Mutating a nanobody against an Acidihalobacter lipocalin-like protein

The target was a lipocalin-like domain-containing protein from Acidihalobacter.

Target sequence: MRAWYRGFGLLGLLGALLLGGCAAHNPLLGQWTFERYSGGGDLGSVLGGLAAPFSKGTTVEFTSSTMIVSQGDQKSRIAVDHYDIKGNRVTVWLKSTPSVIRAETYVVSDDGQSISHELAGSGMNEVFTRKPGA

Starting nanobody, numbered sequentially along the chain: QVQLQESGGGLVQAGGSLRLSCAASGSISSIIAMGWYRQAPGKEREFVAAIIREGILIYADSVKGRFTISRDNAKNTVYLQMNSLKPEDTAVYYCAVFDVPFRPRFYWGQGTQVTVSS

Folding the sequences together gives this model.
């Protein structure tokens, strides 16, 4: 192999590792499986019961640049503008369109095995667990 | 996307009545519930009333017996009849829909002010 690998392989790798080592820990990254709804009082209990069959089997994946929602054979990919990380509270800023950015805030459990997301203003939460075998 | 248009707010004396309307448009085939929340200054948004697809009606305890929610399915419009209004009912009232087909979400209207004078 020719010398063009030298510059890319070593300096690029070290630069990437060093810069990657400076990145804040994001406990939201990875794959998550829908478990249940919680909260929201009497309304939340009724809506959770009605919505759960539609949400069963839903997974959400967070990468550095994309939120991927999967249900059966369907996938939706949403670009991530950025994350704001405050300990176990992670806000993902999503590019719904080129001109519309919206936020979702997730609370990651202390053991990193569950997350919750309040459906904005409702008091009702989606609860996910980290995908088994991941 | 779901778009919501509220109307019917205003100023009314205690003991009076108002009727709020909220029309939903856009991608509405998967709406499970429509309803109302309210937010007074300096307070958290609170649930008021909802109507569920199967015709189930849910009310906050603070409004039971005074408020009635109804729906015109042909127009995808929900109504809140507010009777025996009290100064404590003063708030911005938000129409809300709960939509589920792929990812559950609440959609909110812009809000309509209800002011109840003593």
């Amino acid at each position: 192999m020719r010398a063009w690998y030298r510059g890319f392989g070593l300096l690029g790798l070290l630069g990437a590792l060093l810069l990657g080592g400076c990145a804040a820990h994001n406990p939201l990254l990875g794959q998550w499986t829908f478990e249940r709804y919680s909260g929201g009082g009497d309304l939340g209990s009724v809506l959770g019961g009605l919505a759960a069959p539609f949400s069963k089997g839903t997974t959400v994946e967070f990468t550095s640049s994309t939120m991927i929602v999967s249900q059966g054979d369907q996938k939706s990919r949403i670009a991530v503008d950025h994350y704001d990380i405050k300990g176990n509270r992670v806000t993902v800023w999503l590019k719904s369109t080129p001109s519309v950015i919206r936020a979702e805030t997730y609370v990651v459990s202390d053991d990193g095995q569950s997350i919750s997301h309040e459906l904005a203003g409702s008091g009702m939460n989606e609860v996910f667990t980290r995908k088994p075998g991941a | 996307q779901v778009q919501l248009q509220e109307s019917g707010g205003g100023l009314v004396q205690a003991g009076g009545s108002l009727r709020l309307s909220c029309a939903a448009s856009g991608s509405i085939s998967s709406i499970i519930a429509m309803g109302w929340y309210r937010q007074a200054p300096g307070k958290e948004r609170e649930f008021v009333a909802a109507i569920i697809r199967e015709g189930i009606l849910i009310y906050a305890d603070s409004v039971k017996g005074r408020f009635t929610i109804s729906r015109d399915n042909a127009k995808n419009t929900v109504y809140l009849q507010m009777n025996s209004l009290k100064p404590e009912d003063t708030a911005v009232y938000y129409c809300a829909v709960f939509d589920v087909p792929f990812r559950p979400r609440f959609y909110w209207g812009q809000g309509t002010q209800v002011t109840v004078s003593s």

All structures and changes in binding were predictions, not measurements.

The first variant, Phe106Leu in the binder's CDR3, was predicted to impair binding relative to the starting design, which remained the incumbent. Phe106 had rested against target Leu47, Leu119, Ser122 and Met124. The variant could not be placed reliably, but leucine may have covered this largely hydrophobic patch less well.

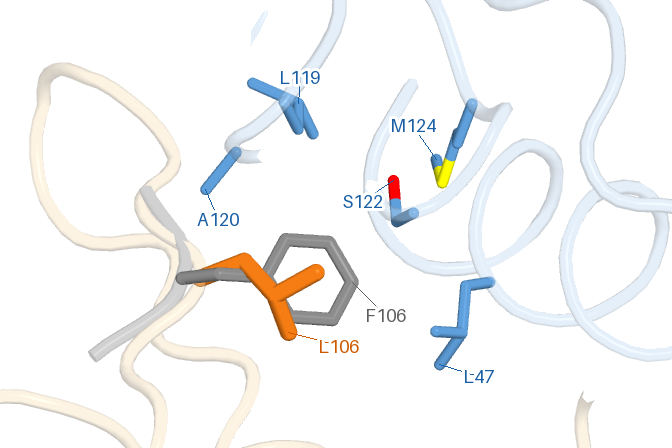
Phe106Leu, with the old side chain gray, the new one orange, and target residues including Leu47, Leu119 and Met124 blue. Throughout, dashed lines are the polar contacts of just the one model drawn; the text follows the consensus of the predictions, so the two can differ.

Phe102Asp, also in CDR3, underperformed in silico. The ring had lain against target Val69, Gln71, Gln74, Lys75 and Ser76. No dependable model of the variant emerged, though a carboxylate would plausibly be costly to shield from water there.

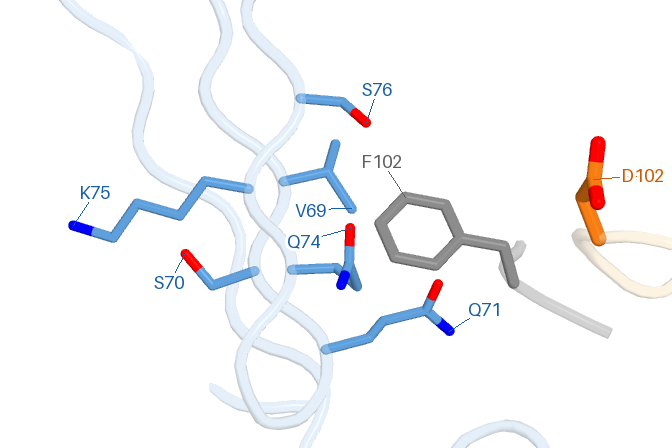
Phe102Asp beside target Val69, Gln71 and Ser76.

The CDR3 pair Phe98Asn and Arg103Ser was predicted to be deleterious. Phe98 had contacted target Leu47, Ala51, Leu119 and Met124, while Arg103 had formed salt bridges with target Glu104 and Glu126 and hydrogen bonds to Tyr106 and His117. The new binding geometry was uncertain, and either mutation could have been responsible.

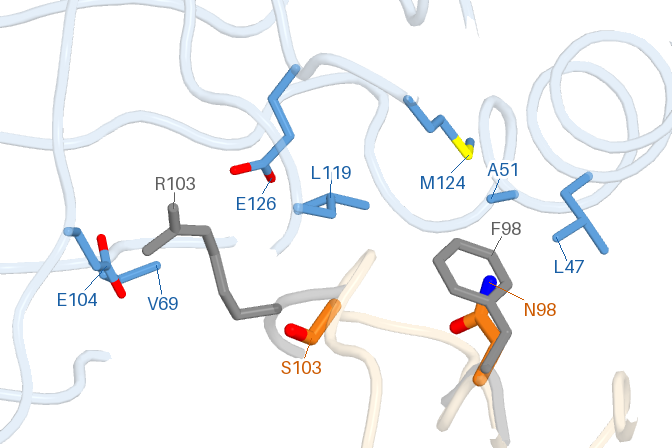
Phe98Asn and Arg103Ser, laid onto the earlier design's pose, near target Leu47, Glu104 and Glu126.

Arg103Phe alone was predicted to be neutral and was not kept. Phenylalanine traded the polar bonds for packing against target Met67, Glu104 and His117, while binder Arg105 took up a salt bridge to Glu104. Arginine therefore seemed replaceable when other contacts compensated.

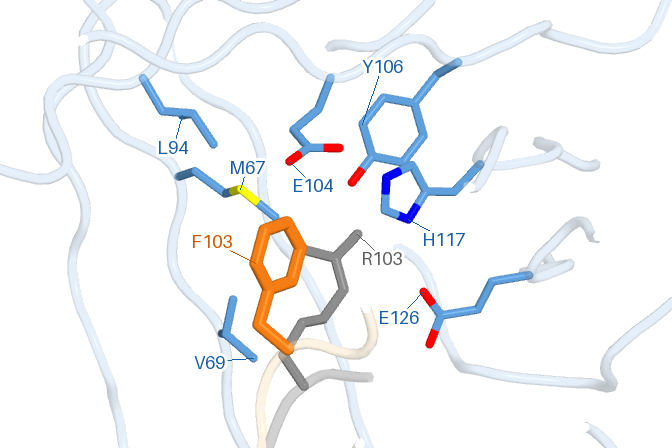
Arg103Phe among target Met67, Glu104 and His117.

Ala50Asn in CDR2, together with Arg103Ile, was expected to reduce affinity. Ala50 had touched target Leu43, where a larger, polar amide might fit poorly, and isoleucine could not reproduce arginine's bonds. Without a trustworthy structure or separate tests, the cause remained open.

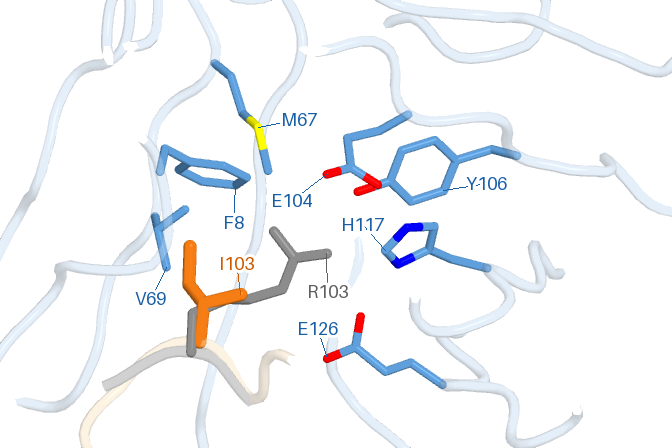
Arg103Ile near target Glu104, Tyr106, His117 and Glu126.

Ile58Asn in CDR2 was expected to hurt. Isoleucine had covered target Leu43 and Val46, two nonpolar helical residues. Asparagine probably suited them less well, although its own contacts could not be established.

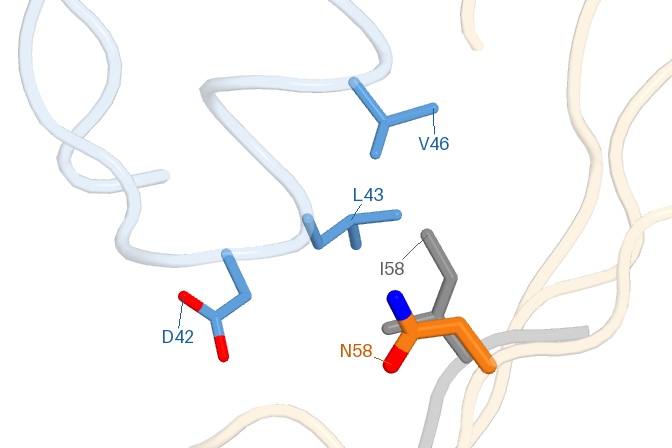
Ile58Asn beside target Asp42, Leu43 and Val46.

Arg105Tyr in CDR3 roughly matched the incumbent in silico and was set aside. It removed a positive charge close to target Arg102, but tyrosine found no steady partner. Any repulsion between the arginines had apparently cost little.

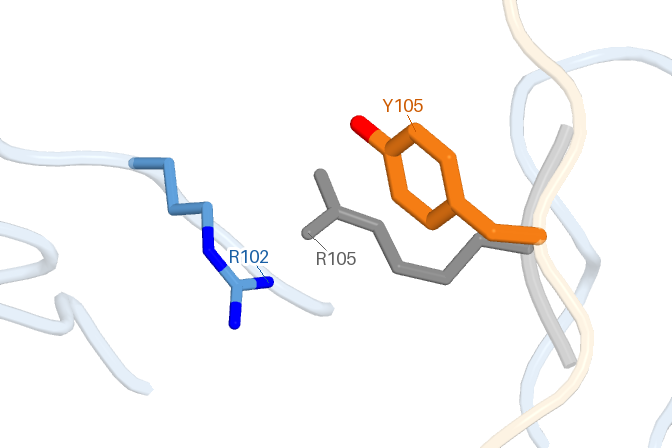
Arg105Tyr near target Arg102.

Ile52Thr in CDR2 was predicted to improve binding and became the incumbent. Isoleucine had contacted target Val46, whereas threonine met Leu50. Binder Ile58 also gained contact with target Asp42, and binder Pro104 with target Glu126. The smaller side chain, still branched and bearing a methyl group, may have let the nanobody settle more comfortably against the helix.

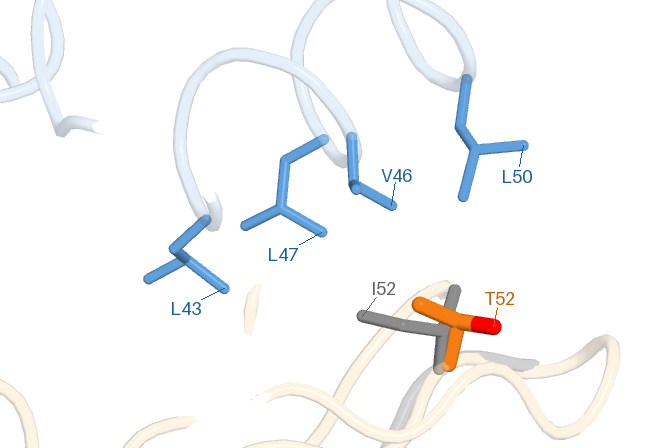
Ile52Thr beside target Val46, Leu47 and Leu50.

Pro101Gly with Phe102Ile, both in CDR3, outperformed the incumbent in silico, and both were carried forward. Position 101 had no steady contact before or after. Isoleucine only grazed target Ser76, where phenylalanine had engaged Val69, Gln71, Gln74 and Ser76. The contacts did not explain the gain, though glycine could have relaxed the loop.

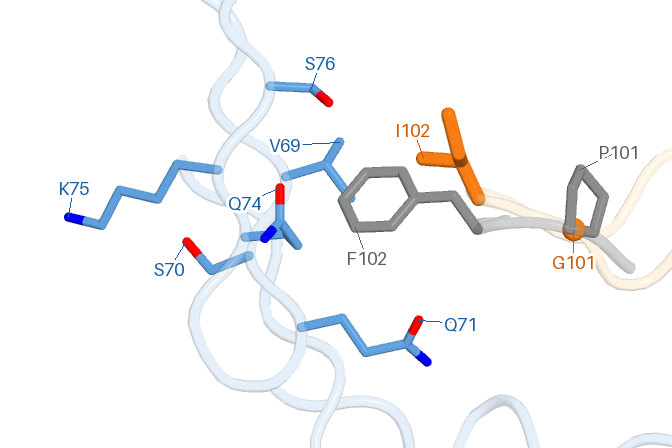
Pro101Gly and Phe102Ile near target Val69, Gln71 and Ser76.

Ile32Trp in CDR1 with Pro104Ile in CDR3 was predicted to impair binding. Position 32 left target Leu50 and Ala51 for Phe54. Position 104 kept target Tyr37 and added Ala51 and Leu119, but binder Phe98 lost those same two partners. The added bulk may have redistributed packing without improving it.

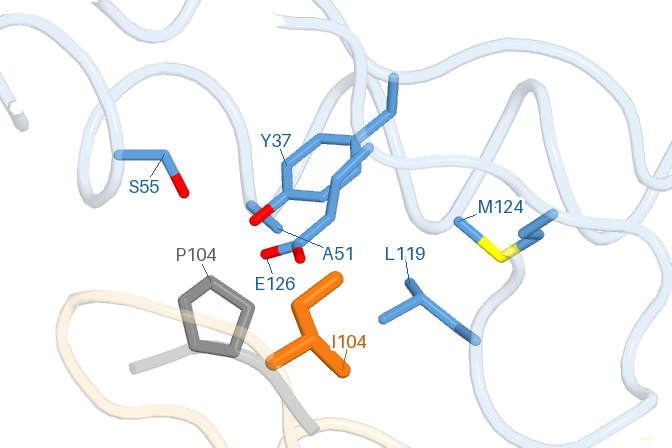
Pro104Ile among target Tyr37, Ala51 and Leu119.

Ala33Pro in CDR1 was predicted to be strongly deleterious. Both residues touched target Leu47, but binder Glu54, Ile56 and Trp108 lost their respective contacts with target Leu50, Val46 and Ala120. Proline restricts the backbone and lacks an amide hydrogen, so it may have distorted the surrounding binding surface.

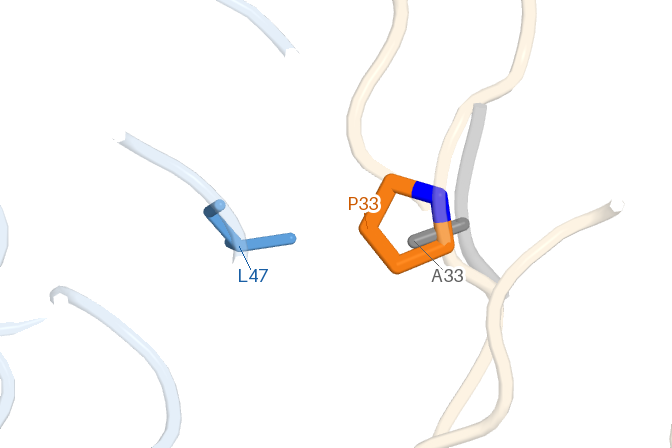
Ala33Pro beside target Leu47.

Glu54Ala in CDR2 with Arg103His was expected to reduce affinity greatly. Alanine gave up the contact with target Leu50. Histidine lost arginine's salt bridges and hydrogen bonds and merely brushed target Met67, Val69 and Arg102. Shorter and mostly uncharged, it seemed to lack the compensation seen with phenylalanine, although its effect was not isolated.

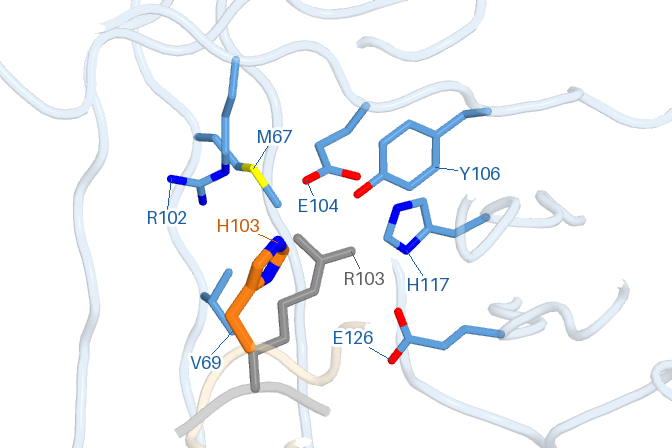
Arg103His near target Met67, Val69, Glu104 and Glu126.

Phe98Ile with Arg103Asn underperformed by a wide margin in silico and yielded no reliable complex. Shrinking the ring at the target's hydrophobic patch and removing the charge facing its glutamates could both have contributed.

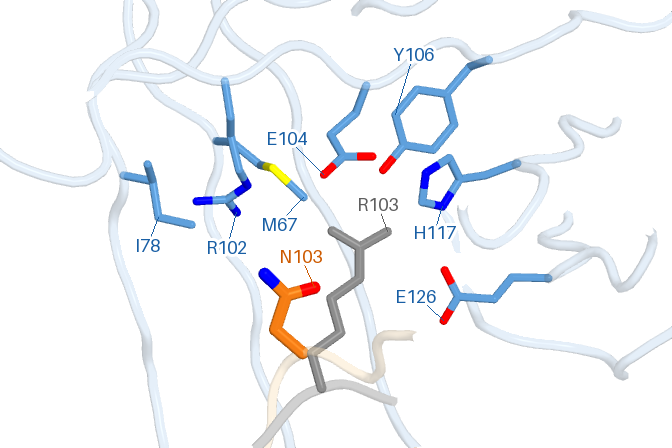
Arg103Asn near target Glu104, His117 and Glu126.

Glu54Gly with the CDR3 mutation Val100Phe was expected to hurt severely. Glycine lost target Leu50, while phenylalanine reached only the target residues valine already had, Ala51 and Phe54. Elsewhere, binder Ile32 parted from target Leu50 and binder Phe98 from target Met124. Crowding at position 100 or a looser CDR2 might have been the cause.

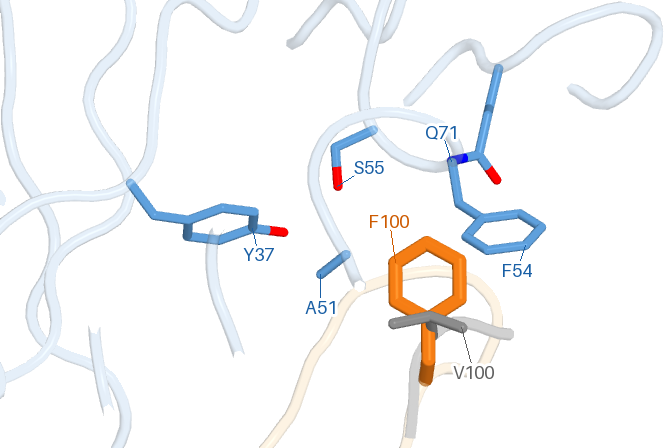
Val100Phe beside target Ala51 and Phe54.

Ile58Glu with Pro104Ala was predicted to be neutral, leaving the incumbent in place. Glutamate kept target Leu43 but lost Asp42 and Val46, and alanine still touched target Tyr37. The binder's own Tyr37 lost its contacts, while its Ile102 gained a backbone hydrogen bond to target Thr58. Gains and losses may have cancelled.

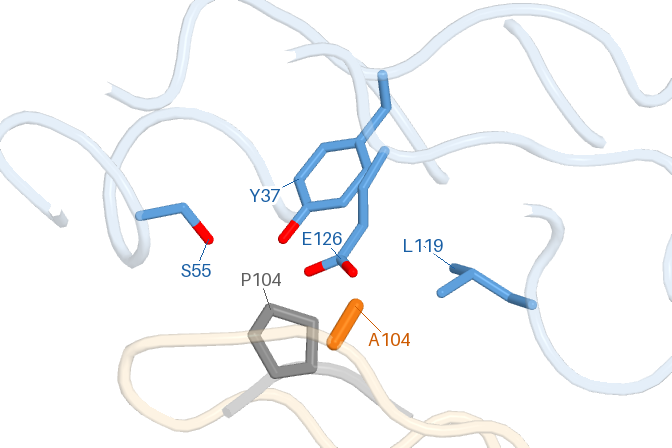
Pro104Ala near target Tyr37 and Leu119.

Ala33Gly with Pro104Met was predicted to be beneficial, and both mutations were kept. Glycine gave up target Leu47. Where proline had touched only target Tyr37, methionine also reached Leu47, Leu119 and Met124 and made a backbone hydrogen bond to that tyrosine. Its flexible, nonpolar chain plausibly suited this patch, with glycine perhaps making room, but neither mutation was tested alone.

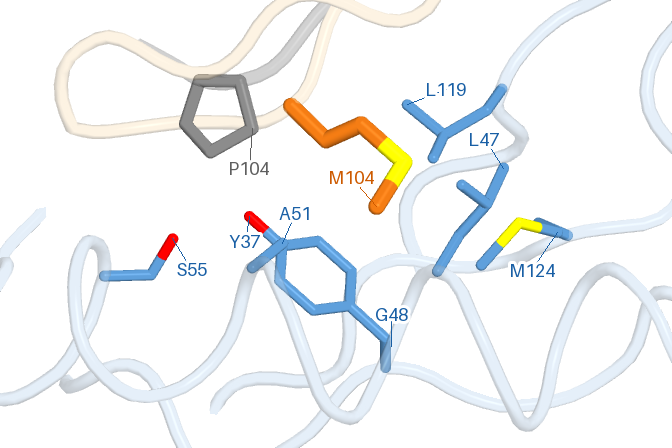
Pro104Met among target Tyr37, Leu47, Leu119 and Met124.

The best design thus carried Ala33Gly, Ile52Thr, Pro101Gly, Phe102Ile and Pro104Met. It far outperformed the starting nanobody in silico, and its interface was modelled with moderate confidence.

Final sequence: QVQLQESGGGLVQAGGSLRLSCAASGSISSIIGMGWYRQAPGKEREFVAAITREGILIYADSVKGRFTISRDNAKNTVYLQMNSLKPEDTAVYYCAVFDVGIRMRFYWGQGTQVTVSS

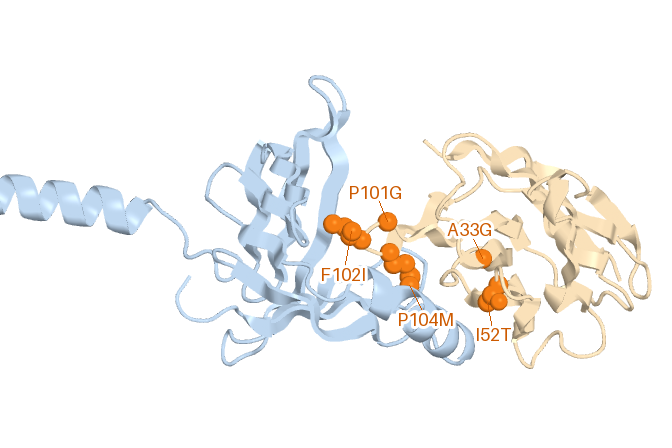
The final complex, with the target pale blue, the binder pale orange and side chains that differ from the start as orange spheres.

Against this target, the predictions favored broad nonpolar coverage of its helical residues from Leu43 to Phe54 and of the patch around Leu119 and Met124. The binder supplied this through aromatic Phe98 and Phe106, aliphatic Ile32, Ile56, Ile58 and Val100, and framework Tyr37, Phe47 and Trp108. Binder Arg103 complemented target Glu104 and Glu126, and only phenylalanine replaced it without a predicted penalty. Threonine was favored at binder position 52, as were the pairs Gly101 with Ile102 and Gly33 with Met104.

The predictions argued against proline at binder position 33, asparagine at 58, aspartate at 102 and leucine at 106. On the weaker evidence of paired mutations, they also discouraged losing the ring at 98, trimming Glu54, and placing large aromatic side chains at 32 or 100.